Scientist: The target is a DUF3347 domain-containing protein from Cytophagales: MKKQIVMMAVLFVALGTANAQHDHGSHGQTKGSKDKAMHGDMQMKDGQMIYDVSVDFKHQLTEVYSASLELTDSFVSDKVNSVSISSTKVKSALGKVDMNLLNSSEAHMDWMMNLKDMNAALDQISSATDLNVQRTAYASFNQALYRSITAFGTTSGTIYYQYCPMALENKGGYWLSDSGVVRNPYLGSKMLSCGSTKETIN

The starting minibinder is: MASREMPPLDELLAMPEEELRRWFAEFERELARQALAKYRAIPDPEVAARFADNVEGFKRRFKRFKASVFASKRQ

Predicted structure:
Amino acid sequence: MKKQIVMMAVLFVALGTANAQHDHGSHGQTKGSKDKAMHGDMQMKDGQMIYDVSVDFKHQLTEVYSASLELTDSFVSDKVNSVSISSTKVKSALGKVDMNLLNSSEAHMDWMMNLKDMNAALDQISSATDLNVQRTAYASFNQALYRSITAFGTTSGTIYYQYCPMALENKGGYWLSDSGVVRNPYLGSKMLSCGSTKETIN
Amino acid sequence: MASREMPPLDELLAMPEEELRRWFAEFERELARQALAKYRAIPDPEVAARFADNVEGFKRRFKRFKASVFASKRQ
Repeated sequence: MKKQIVMMAVLFVALGTANAQHDHGSHGQTKGSKDKAMHGDMQMKDGQMIYDVSVDFKHQLTEVYSASLELTDSFVSDKVNSVSISSTKVKSALGKVDMNLLNSSEAHMDWMMNLKDMNAALDQISSATDLNVQRTAYASFNQALYRSITAFGTTSGTIYYQYCPMALENKGGYWLSDSGVVRNPYLGSKMLSCGSTKETIN
Repeated sequence: MASREMPPLDELLAMPEEELRRWFAEFERELARQALAKYRAIPDPEVAARFADNVEGFKRRFKRFKASVFASKRQ
């Protein structure tokens, strides 16, 4: 039954009806119909390819993740100037990731999709001066970084994928941390401990 | 091999729209071919099902990426 349904979905793709993808067979994980089409936040649960990539690529991605921890701390501290400085460091680390280390067209495309999303988010963070606008872009950045980490791997220790449902006016927000202790970057001092770890990545 | 032929984002954005549509269609065909081959090689049905779910999610992300690239070109 399950393999037959999956077979039909794969065969549909193989027949190259290259027009519309019909999003079926999900376990009801596609919540927020707007997001599966426009915002992409549910992509992380059921569509992430996993690639066997070089240690060099993993190390470069780890540098992006490491820089992102400083950005997270800046948002925790409610400091617009620190956010601008740390976002520039993330963008610098992101520019050092060498796509030529990837060995398949699927890996290249997956990375390019995430890279476009992260750059757009970092550009918005850098150009805005309002923490609320910056935190909205920060959420998009974290979703793309999470997809990258789970697809390509890192050389980091444990990564905590954390979530607060009250973030962004109750839309919810995810972030990544090197600590299991919750320090909320969306609410900062207003609700520092709001959230929980949803996944650990080793 | 196939990775050497992948144009960077700058080059995709610079392609004439008709050429880009052909490039995307060709990529989708190759993805489908490789996904089917990998699916058939997975003996555990539960693992095969998760793989197929991952492929479907990739396709949804790719659809959004294509829309985003075309929107950027109209600016």

Every structure and binding effect here is a computer prediction, not a measurement. What happens on swapping the binder's arginine 61 to tyrosine?

Colleague: Arg61, in helix 3, forms a salt bridge with target Asp110, hydrogen-bonds to Asn114 and lies against Met113 and Arg147. The variant is predicted to bind far worse and has no reliable placement. A neutral ring cannot replace the charge pairing with Asp110, which probably matters more than relieving repulsion from Arg147. The starting design remains our template.

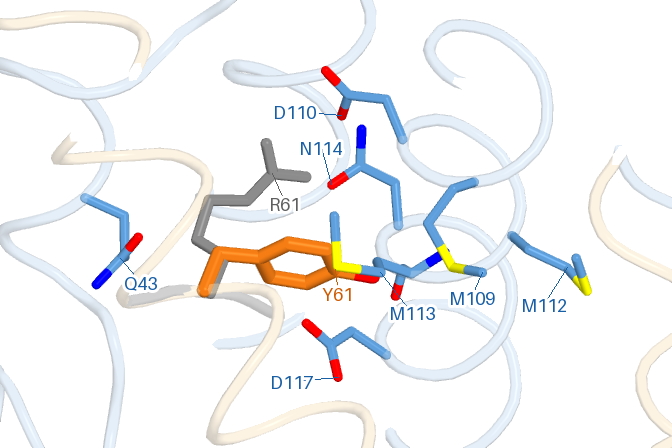
Arginine 61 to tyrosine, with the old side chain gray, the new one orange and target residues, including Asp110 and Asn114, blue. Throughout, dashed lines are the polar contacts of just the one model drawn; the text goes by what most predictions agree on, which may be fewer bonds.

Scientist: What about tryptophan 23 to phenylalanine, in helix 2?

Colleague: Trp23 rests on target Met109. This swap comes out ahead in the prediction and enters the template. Phe23 keeps that contact, while the binder shifts, bringing its Ser68 against target Lys116 and giving up some packing by its Met6, Leu36 and Tyr39. The smaller ring may settle more easily around the methionine.

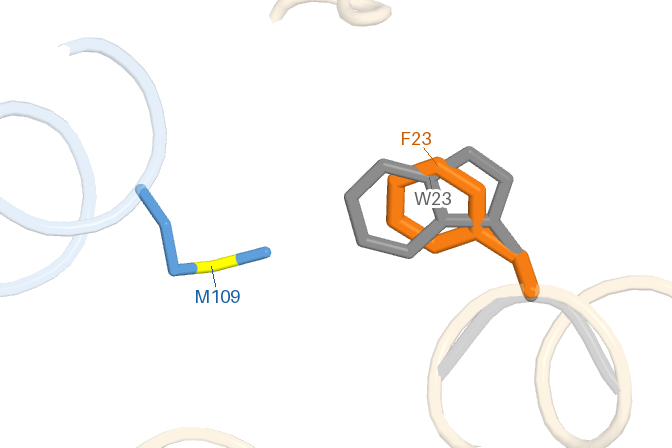
Tryptophan 23 to phenylalanine, beside target Met109.

Scientist: And phenylalanine 27 to glutamine, a turn further along?

Colleague: Phe27 covers target Ser105, Glu106 and Met109. The modelled interaction gets weaker, so phenylalanine stays. Gln27 hydrogen-bonds to Ser105 and still meets Met109, but binder helix 1 loses contacts with target Met112 and Lys116. The new polar bond apparently cannot compensate for the broad ring.

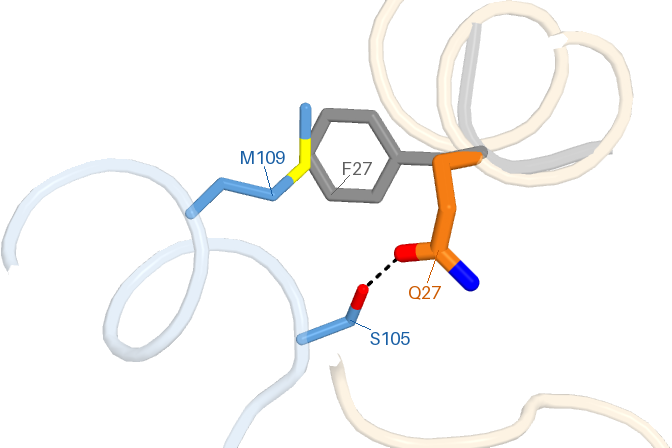
Phenylalanine 27 to glutamine, with target Ser105 and Met109.

Scientist: Suppose we combine leucine 36 to tryptophan with arginine 50 to phenylalanine.

Colleague: Leu36 in helix 2 touches target Leu15, and Arg50 in helix 3 grazes Gly47. The pair is expected to reduce affinity sharply and is dropped. Trp36 finds no lasting partner, Phe50 only brushes target Met44, and binder Phe23 leaves Met109. The rings seem to add bulk without useful packing, though neither can be blamed alone.

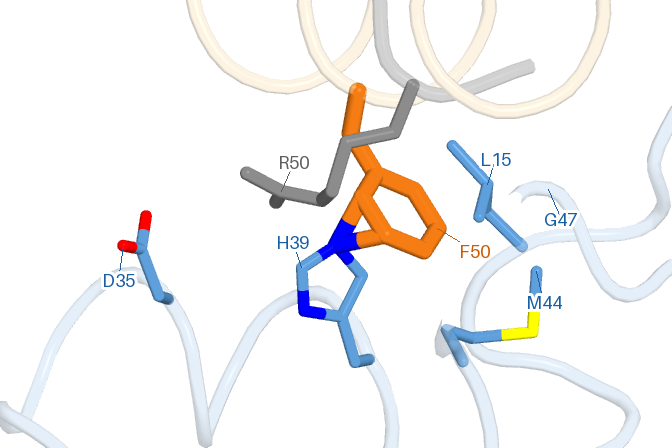
Arginine 50 to phenylalanine, with target residues including Met44 and Gly47.

Scientist: How about isoleucine 42 to lysine with phenylalanine 65 to leucine?

Colleague: Ile42, in a loop, has no stable contact in the template, whereas Phe65 in helix 3 sits among target Met109, Met112, Met113 and Lys116. This variant falls far behind in the prediction, and neither swap is kept. No dependable binding position emerges. Losing the ring over the methionines is a plausible cause, but the added lysine could contribute.

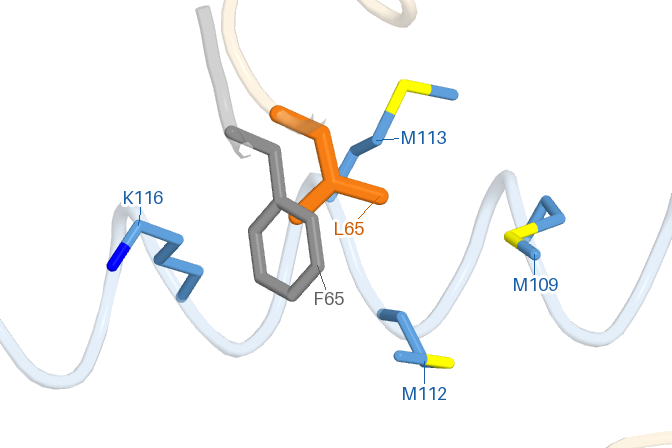
Phenylalanine 65 to leucine, with target Met109, Met112, Met113 and Lys116.

Scientist: What does glutamate 56 to leucine do?

Colleague: Glu56 is in helix 3 and has no consistent target partner. The swap is predicted to be very harmful, so it is left out. The binder no longer docks convincingly, which direct contacts do not explain.

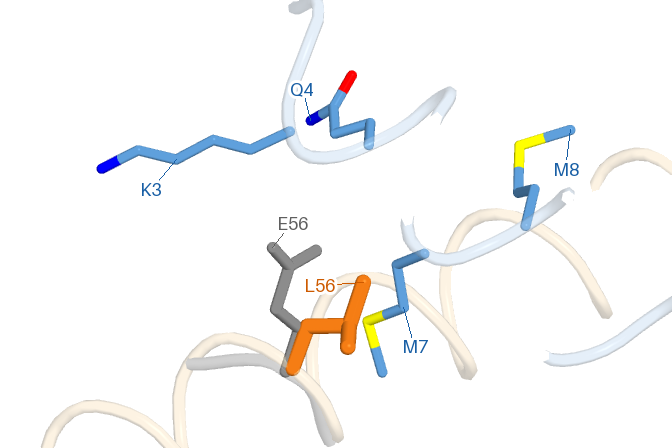
Glutamate 56 to leucine, with target Lys3, Gln4, Met7 and Met8.

Scientist: And phenylalanine 58 to asparagine, in the same helix?

Colleague: Phe58 presses against target Met109, Asp110 and Met113. Predicted binding is much worse, and the template keeps its ring. The variant's position is uncertain, probably because a small polar amide cannot cover this largely greasy surface.

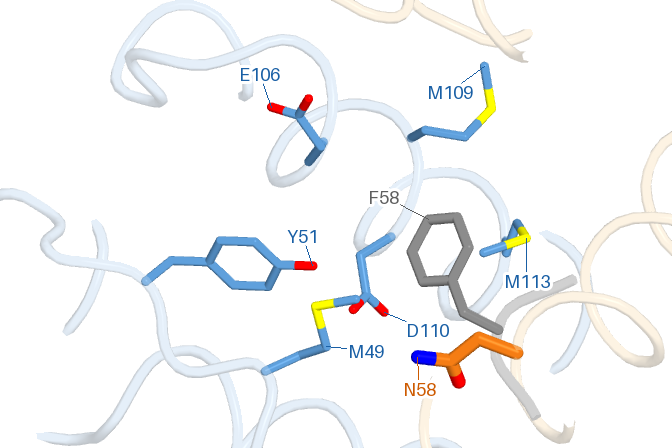
Phenylalanine 58 to asparagine, with target residues including Met109, Asp110 and Met113.

Scientist: What comes of isoleucine 42 to asparagine plus serine 72 to glutamate?

Colleague: Loop residue Ile42 has no regular partner, while Ser72, late in helix 3, hydrogen-bonds to target Lys116. The modelled interaction gets stronger, and both swaps join the template. Glu72 forms a salt bridge with Lys116, although binder Ser68 loses its hydrogen bond to that lysine. Asn42 stays unengaged, so the charge pair is the likelier explanation, but no variant separates the two.

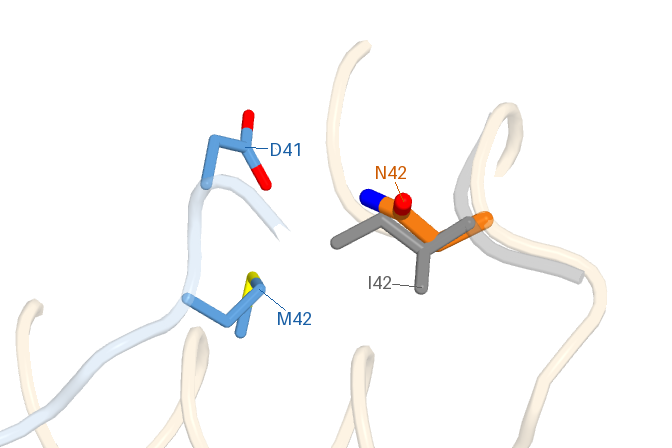
Isoleucine 42 to asparagine, with target Asp41 and Met42.

Scientist: How does phenylalanine 65 to arginine fare?

Colleague: Phe65 still nestles against target Met109, Met112, Met113 and Lys116. The variant is predicted to bind far worse and is set aside. The binder sits differently, with Arg65 just skimming target Met42. A positive charge probably suits neither the methionines nor Lys116, and the earlier leucine variant is also consistent with a need for the ring.

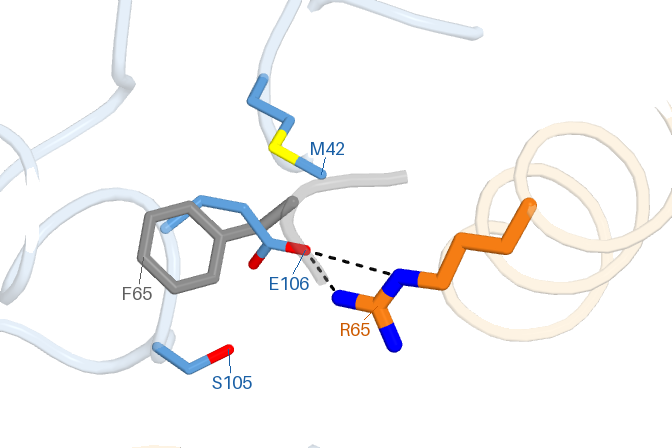
Phenylalanine 65 to arginine, with target Met42, Ser105 and Glu106.

Scientist: What about alanine 35 to leucine, in helix 2?

Colleague: Ala35 lightly touches target Ala14. Leucine comes out behind in the prediction, so alanine stays. Leu35 reaches target Asn19, but the binder shifts and its Arg64 approaches target Arg147. Repulsion between those positive charges may offset the added packing.

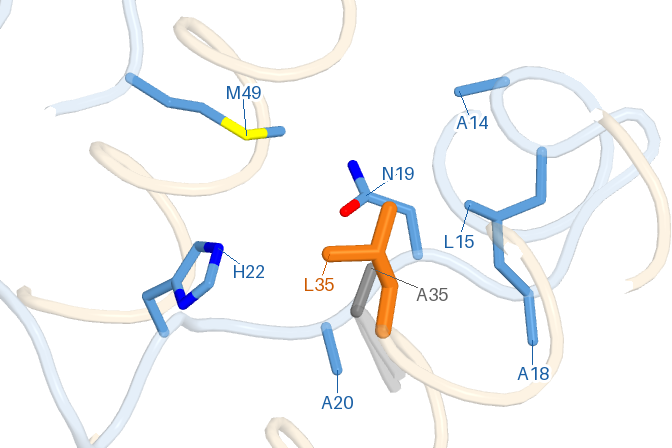
Alanine 35 to leucine, with target residues including Ala14 and Asn19.

Scientist: Take leucine 9 to tryptophan together with arginine 60 to serine.

Colleague: Leu9 in helix 1 leans on target Lys116, and Arg60 in helix 3 has no firm contact here. These swaps are expected to reduce affinity and are not carried forward. Trp9 still meets Lys116, but binder Val69 loses it, and Ser60 has no partner. Binder Arg64 pairs with target Asp117 while nearing Arg147. Crowding around Lys116 is possible, though losing Arg60 may also matter.

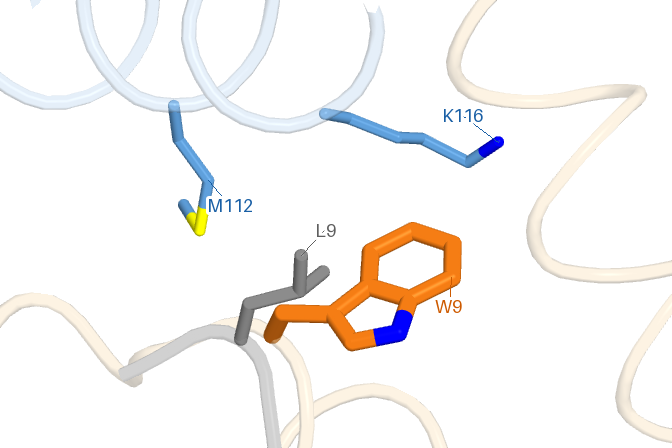
Leucine 9 to tryptophan, with target Met112 and Lys116.

Scientist: And tyrosine 39 to glutamine?

Colleague: Tyr39, in helix 2, touches the target's N-terminal helix in the starting design but has no steady hold in this template. The modelled interaction becomes much weaker, so tyrosine is retained. The variant cannot be placed with confidence. The template's contacts do not account for that, although the ring may matter in a slightly different pose.

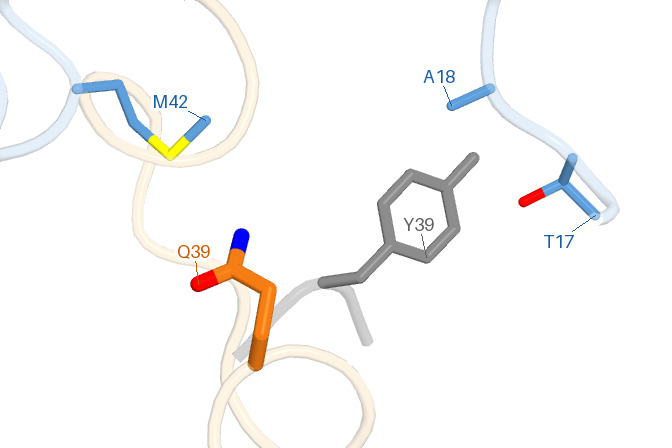
Tyrosine 39 to glutamine, with target Thr17, Ala18 and Met42.

Scientist: What happens with lysine 66 to isoleucine?

Colleague: Lys66, in helix 3, makes no sustained target contact. The swap is predicted to be harmless but no real help, so the template is unchanged. Binder Ala32 meets target Ala14 after a shift, while Ile66 remains uninvolved, which may be why the position tolerates either residue.

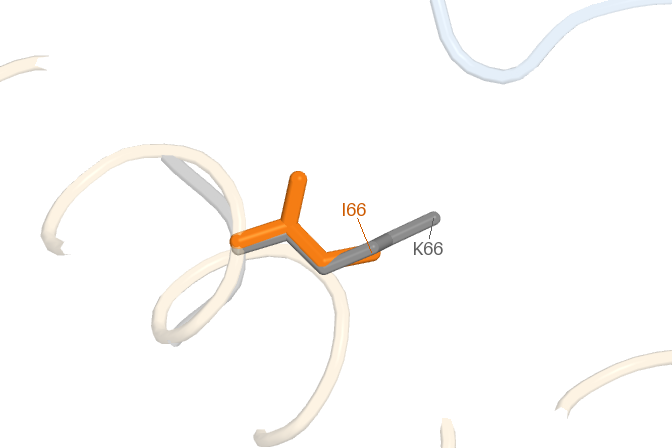
Lysine 66 to isoleucine, with no target residue near enough to draw.

Scientist: How about leucine 31 to methionine with phenylalanine 58 to isoleucine?

Colleague: Leu31 in helix 2 contacts target Glu106, and Phe58 spans Met49, Met109, Asp110 and Met113. The prediction puts this variant far behind, and it is discarded. Met31 adds contact with target Met109, but Ile58 only grazes its neighbours, and binder Phe23 loses Met109. The swaps are not separated, yet the asparagine result suggests that losing Phe58 is the main cost.

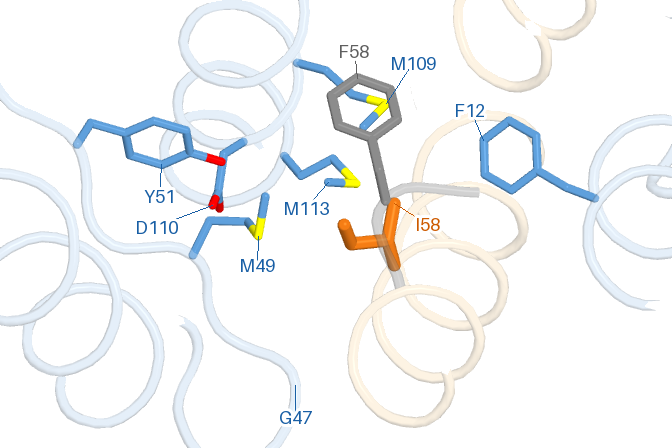
Phenylalanine 58 to isoleucine, with target residues including Met49, Met109 and Met113.

Scientist: And methionine 6 to glutamine with phenylalanine 51 to valine?

Colleague: Met6, in the opening loop, lies against target Ser105 and His108, and Phe51 in helix 3 touches Met49. Predicted binding is about the same, and neither swap is adopted. Gln6 keeps those loop contacts, while Val51 loses Met49. New packing of binder Leu9 on target Met112 and binder Ala32 on target Ala14 may balance the loss.

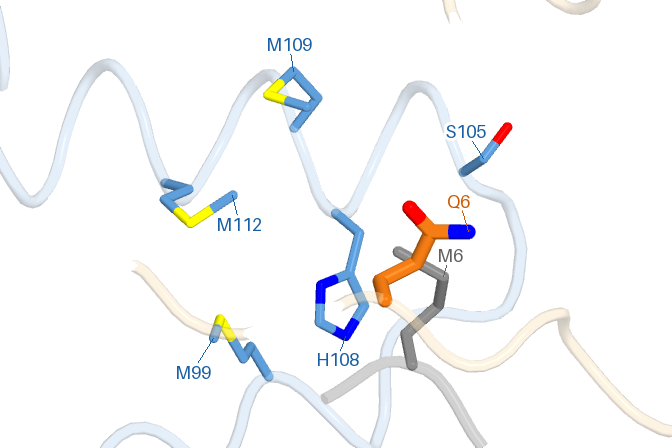
Methionine 6 to glutamine, with target residues including Ser105 and His108.

Scientist: What does arginine 4 to leucine do in that loop?

Colleague: Arg4 has no persistent target contact. This swap is expected to enhance affinity and becomes part of the template. Leu4 merely brushes target Ser105, but binder Leu9, Leu13 and Phe24 gain packing on target Met112, Lys116 and Met109, respectively, while binder Phe65 loses Met112. The benefit may therefore be indirect, through a shift in how the binder sits.

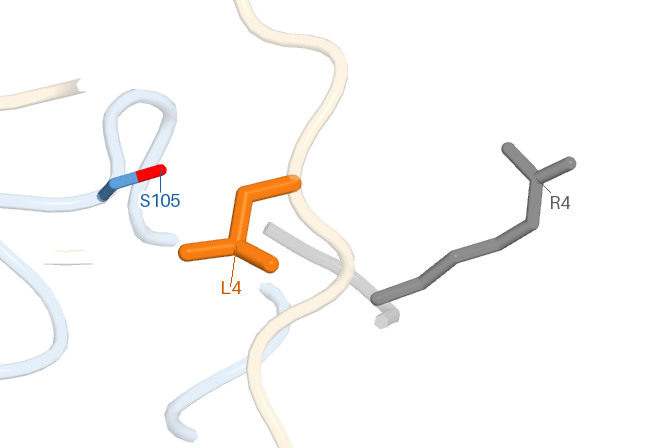
Arginine 4 to leucine, beside target Ser105.

Scientist: Consider phenylalanine 58 to tyrosine with lysine 59 to glutamate.

Colleague: Phe58 now contacts target Met49, Glu106, Met109, Asp110 and Met113, while its neighbour Lys59 hydrogen-bonds to the backbone of target Val13. Together the swaps are predicted to be very harmful, and the template stands. The binder takes another orientation in which neither new residue holds the target. Burying a hydroxyl may be costly, and glutamate cannot donate lysine's hydrogen bond, so either could be responsible.

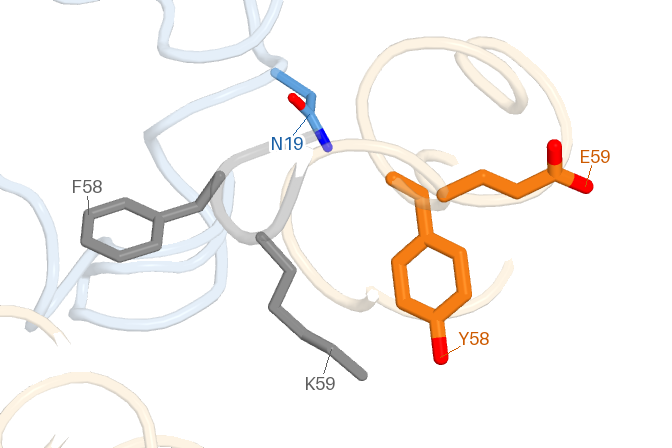
Phenylalanine 58 to tyrosine and lysine 59 to glutamate, with target Asn19.

Scientist: What about phenylalanine 23 to tyrosine with valine 55 to glutamate?

Colleague: Phe23 rests on target Met109, and Val55 in helix 3 on target Val13. The modelled interaction gets far weaker, so both originals stay. No trustworthy pose results. Each swap puts a polar group at a greasy contact, a likely penalty, though their shares are unknown.

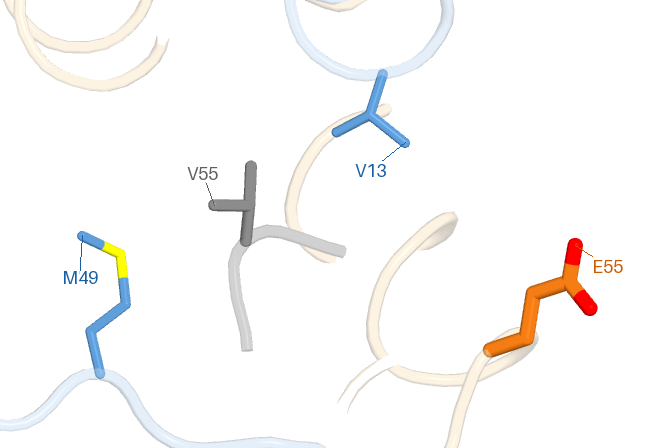
Valine 55 to glutamate, with target Val13 and Met49.

Scientist: Which design is best overall?

Colleague: It carries arginine 4 to leucine, tryptophan 23 to phenylalanine, isoleucine 42 to asparagine and serine 72 to glutamate. It is predicted to bind far better than the start, with a confidently modelled interface. Its sequence is: MASLEMPPLDELLAMPEEELRRFFAEFERELARQALAKYRANPDPEVAARFADNVEGFKRRFKRFKASVFAEKRQ

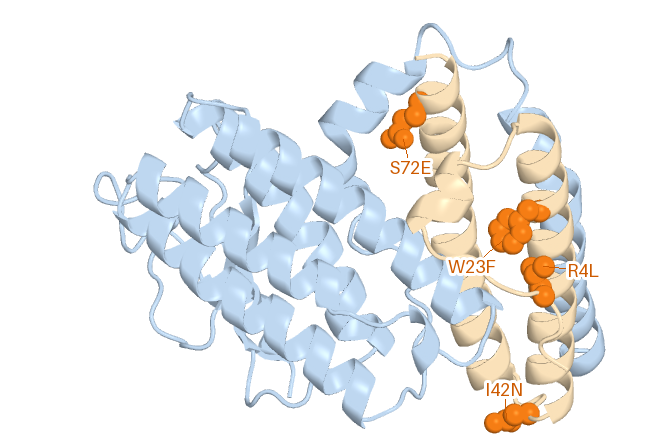
The final complex, with the target pale blue, the binder pale orange and side chains that differ from the start as orange spheres.

Scientist: So what does this target want from a binder?

Colleague: The predictions favor a hydrophobic cover over target Met109, Met112 and Met113. Binder Phe58 and Phe65 appear central, with Phe27 alongside, phenylalanine rather than tryptophan at 23, and helix 1 leucines reaching Met112 and Lys116. Around that patch they favor complementary charges: binder Arg61 facing target Asp110 and, probably, binder Glu72 facing target Lys116. Binder Tyr39, Val55 and Lys59 add contacts along the target's N-terminal helix.

They disfavor smaller or more polar replacements for the central phenylalanines, and variants with extra bulk at binder positions 9, 35 or 36 also fall behind, though 9 and 36 change only alongside other swaps. Positions 6, 51 and 66 look more tolerant. A residue without a visible contact is not automatically free to change, as the prediction for binder Glu56 shows.